The target is a FimD/PapC C-terminal domain-containing protein from Escherichia coli.

Target sequence: VNVGNKAIITLIQKNGEPVQFGSVVTLDSENSINSSIVADQGQVYMSGLPEEDTLIAQWGEEASQKCKTNYKLQNKTAKFSELTLQCQ

Starting nanobody sequence: QVQLVESGGGLVQAGGSLRLSCAASGFTISDHYGWWYRQAPGKEREWVAAINPSGEPTWYADSVKGRFTISRDNAKNTVYLQMNSLKPEDTAVYYCNVLRILRGHRLKYYWGQGTQVTVSA

The predicted pose of the binder on its target:
Amino acid sequence: VNVGNKAIITLIQKNGEPVQFGSVVTLDSENSINSSIVADQGQVYMSGLPEEDTLIAQWGEEASQKCKTNYKLQNKTAKFSELTLQCQ
Amino acid sequence: QVQLVESGGGLVQAGGSLRLSCAASGFTISDHYGWWYRQAPGKEREWVAAINPSGEPTWYADSVKGRFTISRDNAKNTVYLQMNSLKPEDTAVYYCNVLRILRGHRLKYYWGQGTQVTVSA
């Protein structure tokens, strides 16, 4: 059983706007697809997170329709983290 | 011969219900996210609901939470949208799409042609 970290992550684009509703978020690591969908205001719920990775958010097939951000979870005692990250 | 076809739209009175179906042929959707969008005349396309390949979790726009339910039956290769407590502002063409995540984080989308839903006051 793979019990990873959980987080609500707010993704904000370089222009200050939230990453749009319906964007697909994946992790850069190759082991398995850990993915979710961005809800309102750039928020995405993720589970099974390693302590550190790169998030890739995508809203289309073109290179200009995606952004990336690194995250690192700091609080080892919480089962659940909240983060706001700039996605570039 | 890959197709994604919506059905189940129609005319309904406010407060009524409709169930939309989105059936795939020529490919299997069990590893695809399922999505519903809608577009009313003169408006931008609005995101409605999404469902994970496994059936959970699901996602909803605030405007439809508590009234609409997205579901899937992978054995029938179909995604559904149950729409309850319909309002005139739900009037739109409803589009289905399905999405697979490929290696290298590339996305492959398939789109339906849409089905009209009209809700009378």
């Amino acid at each position: 059983v793979n019990v990873g970290n959980k987080a609500i992550i707010t993704l904000i684009q370089k222009n200050g706007e939230p990453v749009q509703f319906g964007s697909v978020v994946t992790l850069d690591s190759e082991n398995s697809i850990n993915s979710s969908i961005v809800a309102d205001q750039g928020q995405v719920y993720m589970s099974g997170l390693p302590e550190e990775d790169t998030l890739i958010a995508q809203w289309g097939e073109e290179a200009s329709q995606k952004c990336k951000t690194n995250y690192k979870l700091q609080n080892k005692t919480a089962k659940f983290s909240e983060l706001t990250l700039q996605c570039q | 011969q890959v197709q994604l076809v919506e059905s189940g739209g129609g005319l309904v009175q406010a407060g009524g219900s409709l169930r939309l179906s989105c059936a795939a042929s020529g490919f299997t959707i069990s590893d695809h996210y399922g999505w519903w969008y809608r577009q009313a005349p003169g408006k931008e396309r609005e995101w409605v609901a999404a469902i994970n390949p496994s059936g959970e979790p699901t996602w909803y726009a605030d405007s439809v939470k508590g009234r609409f339910t997205i579901s899937r039956d992978n054995a029938k290769n179909t995604v559904y949208l149950q729409m309850n407590s319909l309002k005139p502002e739900d009037t739109a063409v409803y589009y289905c799409n399905v999405l697979r995540i490929l290696r290298g984080h590339r996305l492959k989308y398939y789109w339906g042609q849409g089905t009209q839903v009209t809700v009378s006051a």

All structures and outcomes here are computed predictions, not measurements, and real binding may differ.

What happens when the binder's CDR3 receives H105M+L107F?

Result: The mutant ranks worse, so the parent sequence stays. H105 hydrogen-bonds to target T26 and Q58 and lies against D28 and I56, while L107 rests on target Q58. Methionine cannot replace histidine's polar ring and phenylalanine adds bulk, but without a reliable pose either explanation is tentative.

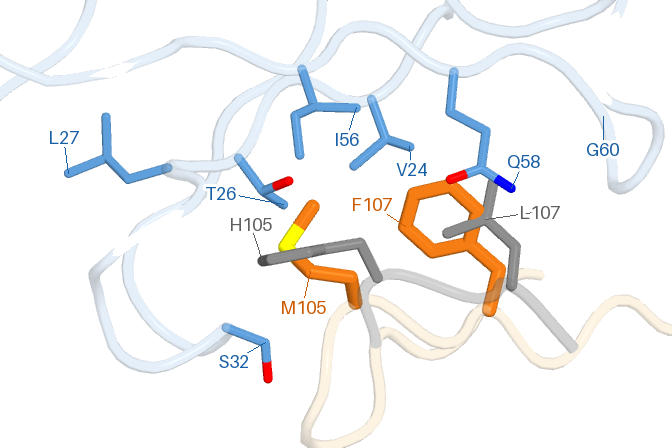
H105M+L107F near target T26, I56 and Q58, with old side chains gray, new ones orange and target residues blue. Only one of the repeated predictions is pictured each time, with dashes for its possible hydrogen bonds; the text follows the consensus of the predictions, so the two can differ.

How does W35A+K108H+Y109T compare with the parent sequence?

Result: Predicted affinity decreases. In the parent, W35 of CDR1 covers target G22, V24 and I37, Y109 lies on target G60 and E61, and K108 only grazes target E61. The mutant's placement is uncertain, though shrinking both aromatics plausibly removes useful packing.

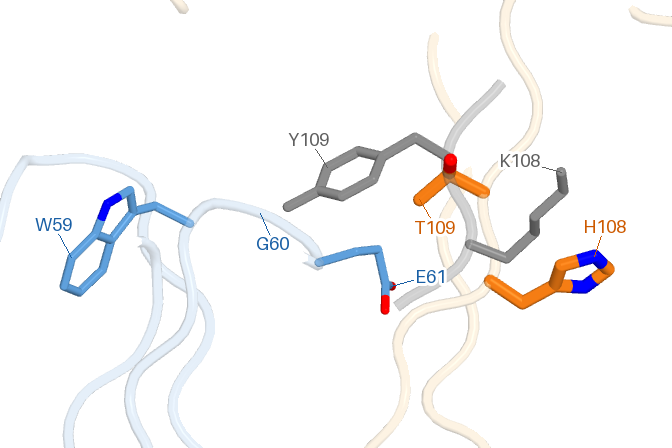
Y109T+K108H beside target W59, G60 and E61.

What does W59L+H105Y do?

Result: This mutant is expected to be a weaker binder. The binder's W59, in CDR2, sits against target S36 and I37 and hydrogen-bonds to the I37 backbone. Leucine has no side-chain donor, and tyrosine may not reproduce histidine's bond to target T26. No dependable pose distinguishes these possibilities.

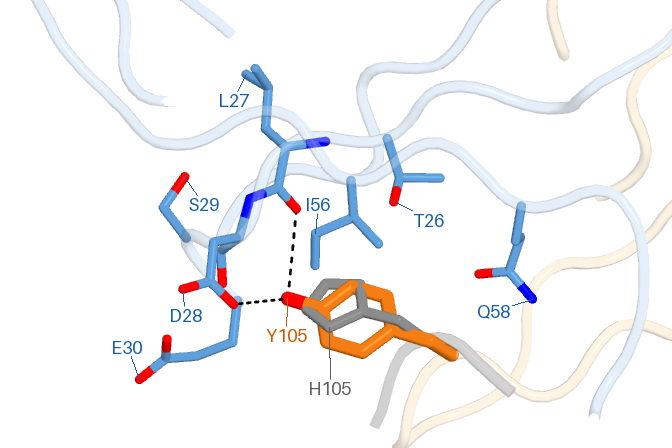
H105Y beside target T26, D28, I56 and Q58.

How does Y33N+K108R+Y109L fare?

Result: It is inferior by the score. Y33 in CDR1 hydrogen-bonds to target S35 and leans on I37, and asparagine may be too short to do both. Leucine also removes the ring lying on target G60 and E61. The new contacts cannot be modelled reliably.

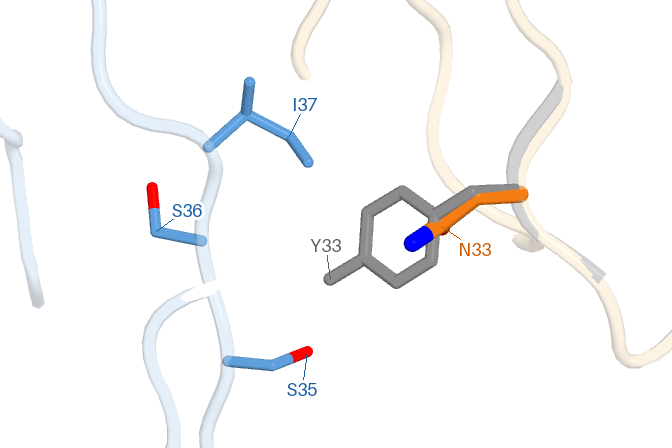
Y33N laid onto the parent's pose, near target S35, S36 and I37.

What is the effect of P57R+G104D?

Result: Predicted affinity increases, and this mutant becomes the parent sequence. P57 in CDR2 has no lasting contact, whereas arginine hydrogen-bonds to target S36 and the backbone of target Y45, also packing against that tyrosine. Its reach and donors probably explain the gain, since position 104 stays clear of the target, but neither mutation is tested alone. Target V24 now meets the binder's L107 instead of W35.

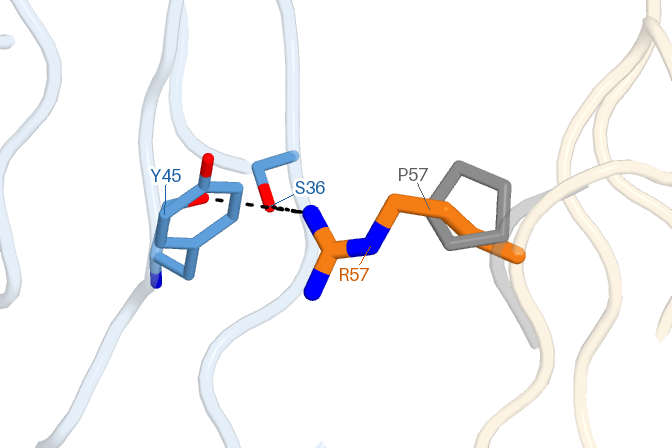
P57R with target S36 and Y45.

What follows from R57E+L102D+L107M?

Result: The mutant ranks far worse and is dropped. Glutamate lacks the donors that R57 offers target S36 and Y45. The other mutations alter L102, whose backbone bonds to target S32, and L107, which lies on target V24 and Q58. With the pose unresolved, the cause remains open.

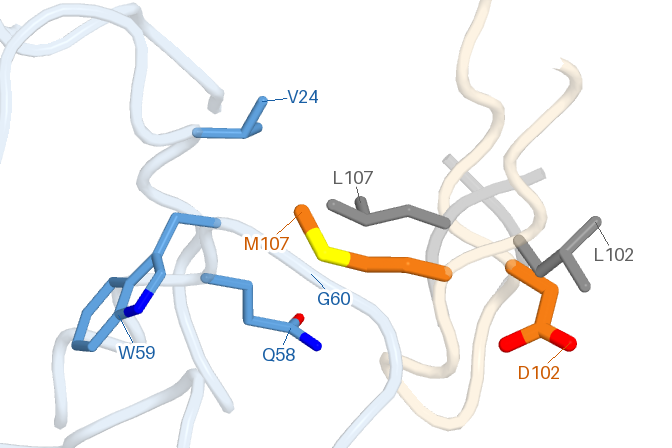
L107M+L102D with target V24, Q58, W59 and G60.

How does the binder respond to L99R+L102N+R106I in CDR3?

Result: Predicted affinity decreases sharply. L99 brushes target V24, L102 bonds to target S32 through its backbone, and R106 has no consistent partner. A long, charged residue may be unwelcome beside that nonpolar valine, although no trustworthy pose shows this.

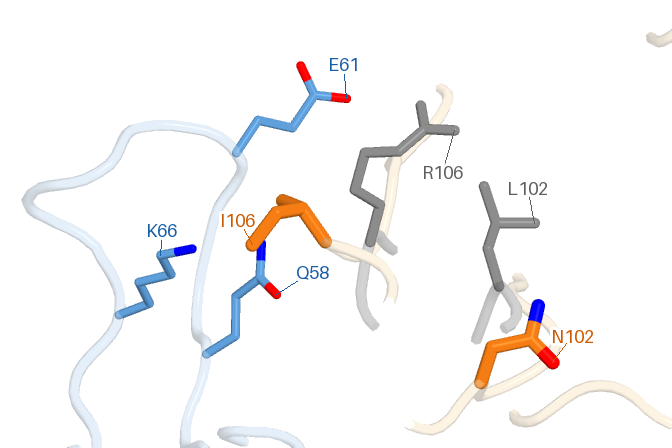
R106I+L102N with target Q58, E61 and K66.

What does I101V+Y109W bring?

Result: A much weaker binder is expected. I101 contacts target V24, T26 and S32, while Y109 now only skims target E61. Valine trims the first side chain and tryptophan enlarges the second, but the mutant cannot be placed with confidence, leaving the drop unexplained.

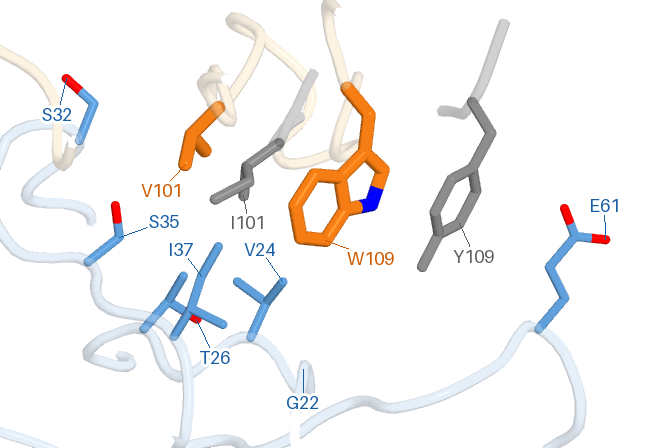
I101V+Y109W with target V24, T26, S32 and E61.

Where does S30R+Y109W rank?

Result: It ranks worse, leaving the parent sequence in place. Position 30 in CDR1 stays off the target, and W109 packs against target E61. The binder's L99 gains contact with target V24 as L107 loses it, and H105 loses its bond to target T26. These losses may outweigh the new packing.

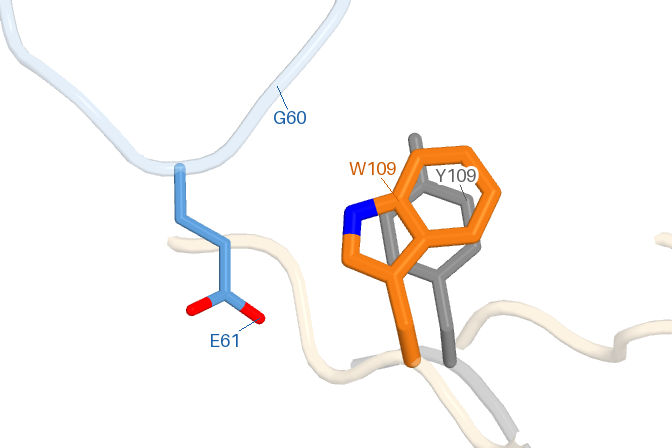
Y109W beside target G60 and E61.

What happens with L99A+I101V+Y109W?

Result: Predicted affinity increases greatly, making this the parent sequence. W109 spreads across target Q58, W59, G60 and E61, while A99 leaves target V24 and V101 keeps only light contacts. The binder's W35 and framework R45 gain hydrogen bonds to the backbones of target G22 and W59 respectively, although bonds from Y33 to target S36 and H105 to target T26 disappear.

Only L99A separates this mutant from I101V+Y109W, so alanine is decisive in this background. Since it makes no steady contact itself, it probably frees room for the tryptophan to settle.

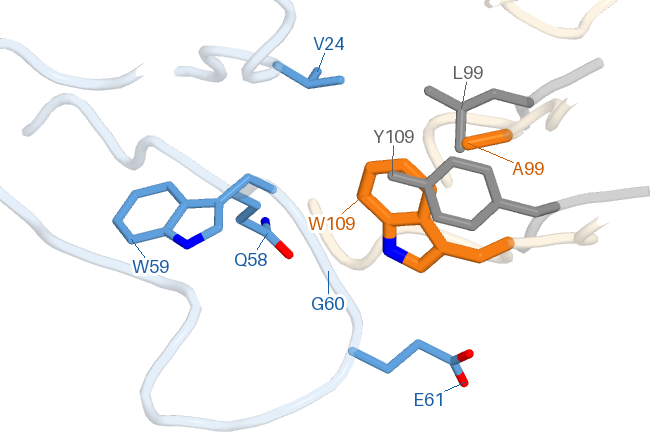
Y109W+L99A with target V24 and Q58 through E61.

How does R57L+W109R compare?

Result: It is far inferior by the score and is not kept. Leucine loses the bond to target S36, and R109 merely brushes target W59 and E61. A flexible, charged chain seems a poor substitute for a broad ring, though both mutations may contribute.

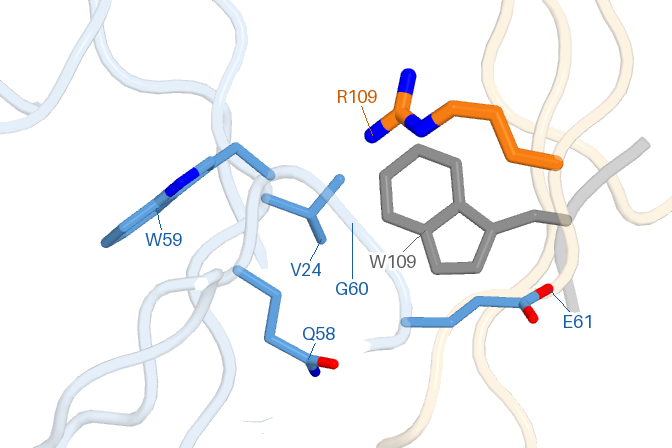
W109R with target V24 and Q58 through E61.

What is the outcome of R57E+V101I+L107A?

Result: The mutant ranks far worse. I101 regains packing against target V24, but E57 loses the bond to target S36, and A107 no longer reaches target V24 or Q58. The pose shifts, suggesting that the lost contacts help orient the binder.

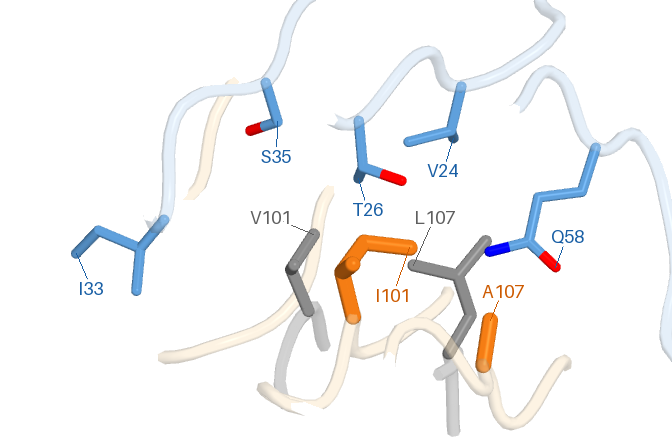
V101I+L107A with target V24, T26 and Q58.

What does R103V+W109Y change?

Result: Predicted affinity decreases greatly. Position 103 has no stable contact either way. Y109 hydrogen-bonds to target G60 and E61 but misses Q58, and the binder's R45 and W47 let go of target W59. Broad ring coverage may matter more here than added hydrogen bonds.

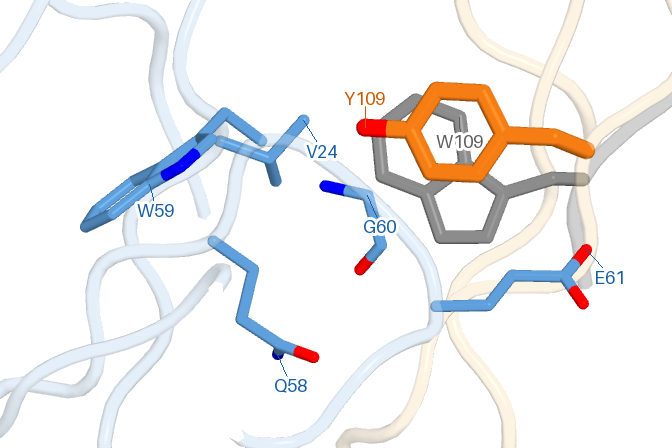
W109Y with target V24 and Q58 through E61.

How does R57L+W109N perform?

Result: It is expected to be a far weaker binder. No reliable pose emerges, but leucine's side chain cannot bond to target S36, and asparagine is probably too small to cover target Q58 through E61.

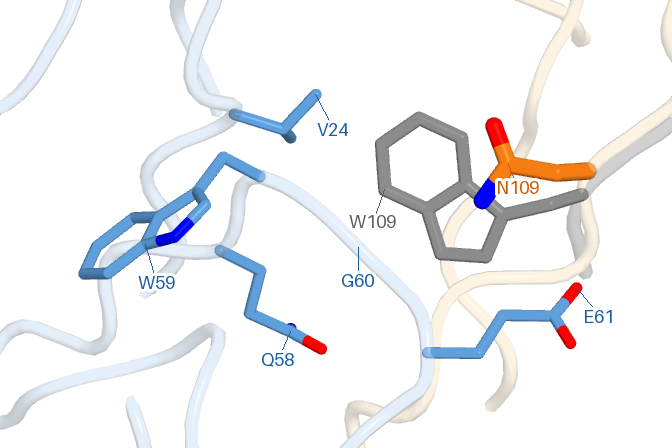
W109N with target V24 and Q58 through E61.

What comes of R103P+L107W?

Result: The mutant is far inferior by the score. W107 keeps target V24 but trades Q58 for S35, and the binder's H105 loses its backbone bond to target Q58. Despite new contacts elsewhere, the bulky ring may displace CDR3, or proline may constrain the loop without touching the target.

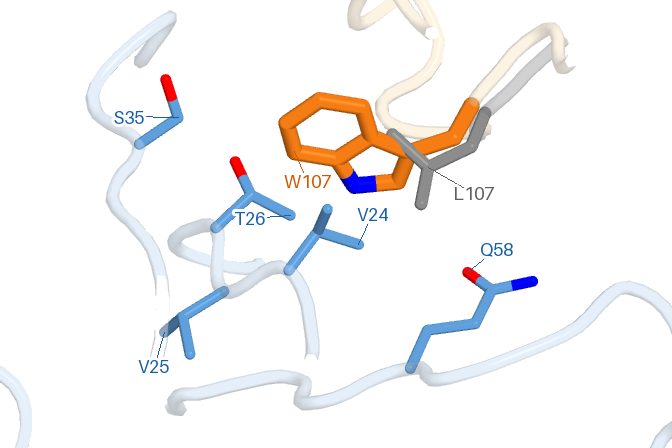
L107W with target V24, S35 and Q58.

Where does R57Y+H105T stand?

Result: It ranks far worse. Y57 loses the bond to target S36. T105 keeps its backbone bond to target Q58 and meets I56, but gives up histidine's bonds to the target L27 and S29 backbones and its packing against D28. Threonine is probably too short for that loop, though its effect is not isolated.

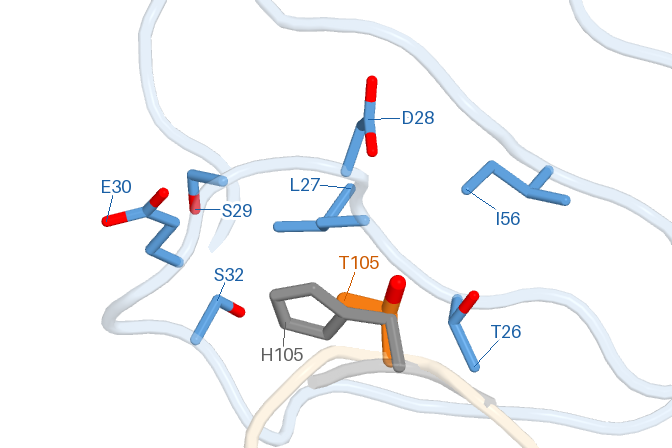
H105T with target L27, D28, S29 and I56.

What effect does Y33S+R57Y+L107H have?

Result: Predicted affinity decreases steeply. The mutant has no clear placement, but it replaces the ring that engages target S35 and I37, the arginine bonded to target S36, and the leucine on target V24 and Q58. Any of these losses could matter.

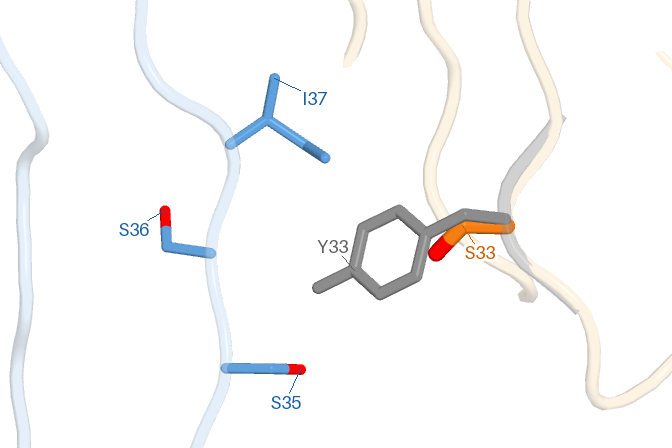
Y33S laid onto the parent's pose, near target S35, S36 and I37.

How does R57L+W109Y fare?

Result: A much weaker binder is expected, and the parent sequence stays. L57 loses target S36, while Y109 again bonds to target G60 and E61 without covering Q58. The binder's R45 and W47 also lose target W59, but so they do in some mutants that retain W109, so tyrosine cannot be blamed alone.

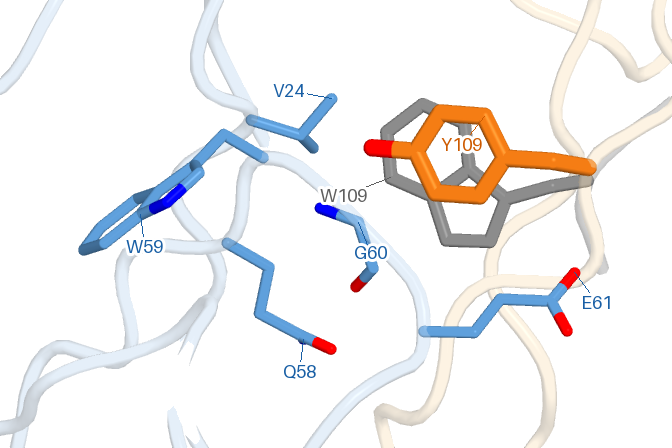
W109Y beside target V24 and Q58 through E61.

The best design carries P57R+L99A+I101V+G104D+Y109W and ranks far better than the start, with a confidently predicted interface.

Final sequence: QVQLVESGGGLVQAGGSLRLSCAASGFTISDHYGWWYRQAPGKEREWVAAINPSGERTWYADSVKGRFTISRDNAKNTVYLQMNSLKPEDTAVYYCNVARVLRDHRLKWYWGQGTQVTVSA

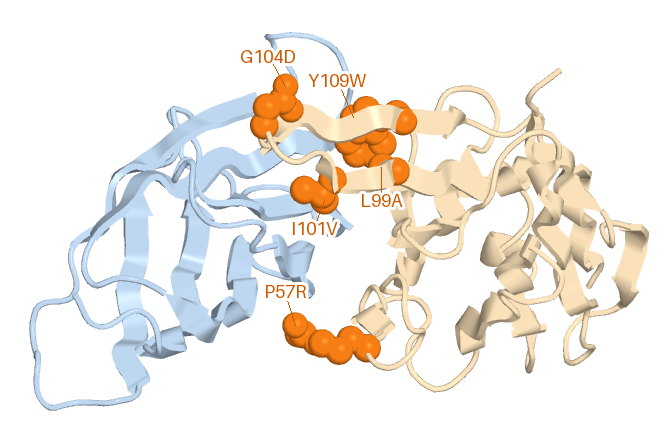
The final complex, with the target pale blue, the binder pale orange and side chains that differ from the start as orange spheres.

The predictions favor aromatic packing supported by hydrogen bonds, many to the target's backbone. The binder's Y33, W35, W47 and W59 cover the largely nonpolar surface around target F21, G22, V24 and I37. Position 57 favors arginine, a long donor that reaches target S36. In CDR3, the preferred residues are histidine at 105 for target L27 through S29, a medium-sized nonpolar leucine at 107 for target V24 and Q58, and tryptophan at 109 for target Q58 through E61, provided it comes with the small alanine at 99. V101 and D104 are carried along with no separately shown benefit.

The predictions disfavor shrinking the interface aromatics, placing glutamate, leucine or tyrosine at 57, replacing H105 or L107, and pairing W109 with leucine at 99. Because every mutant combines mutations, most of these preferences remain inferences.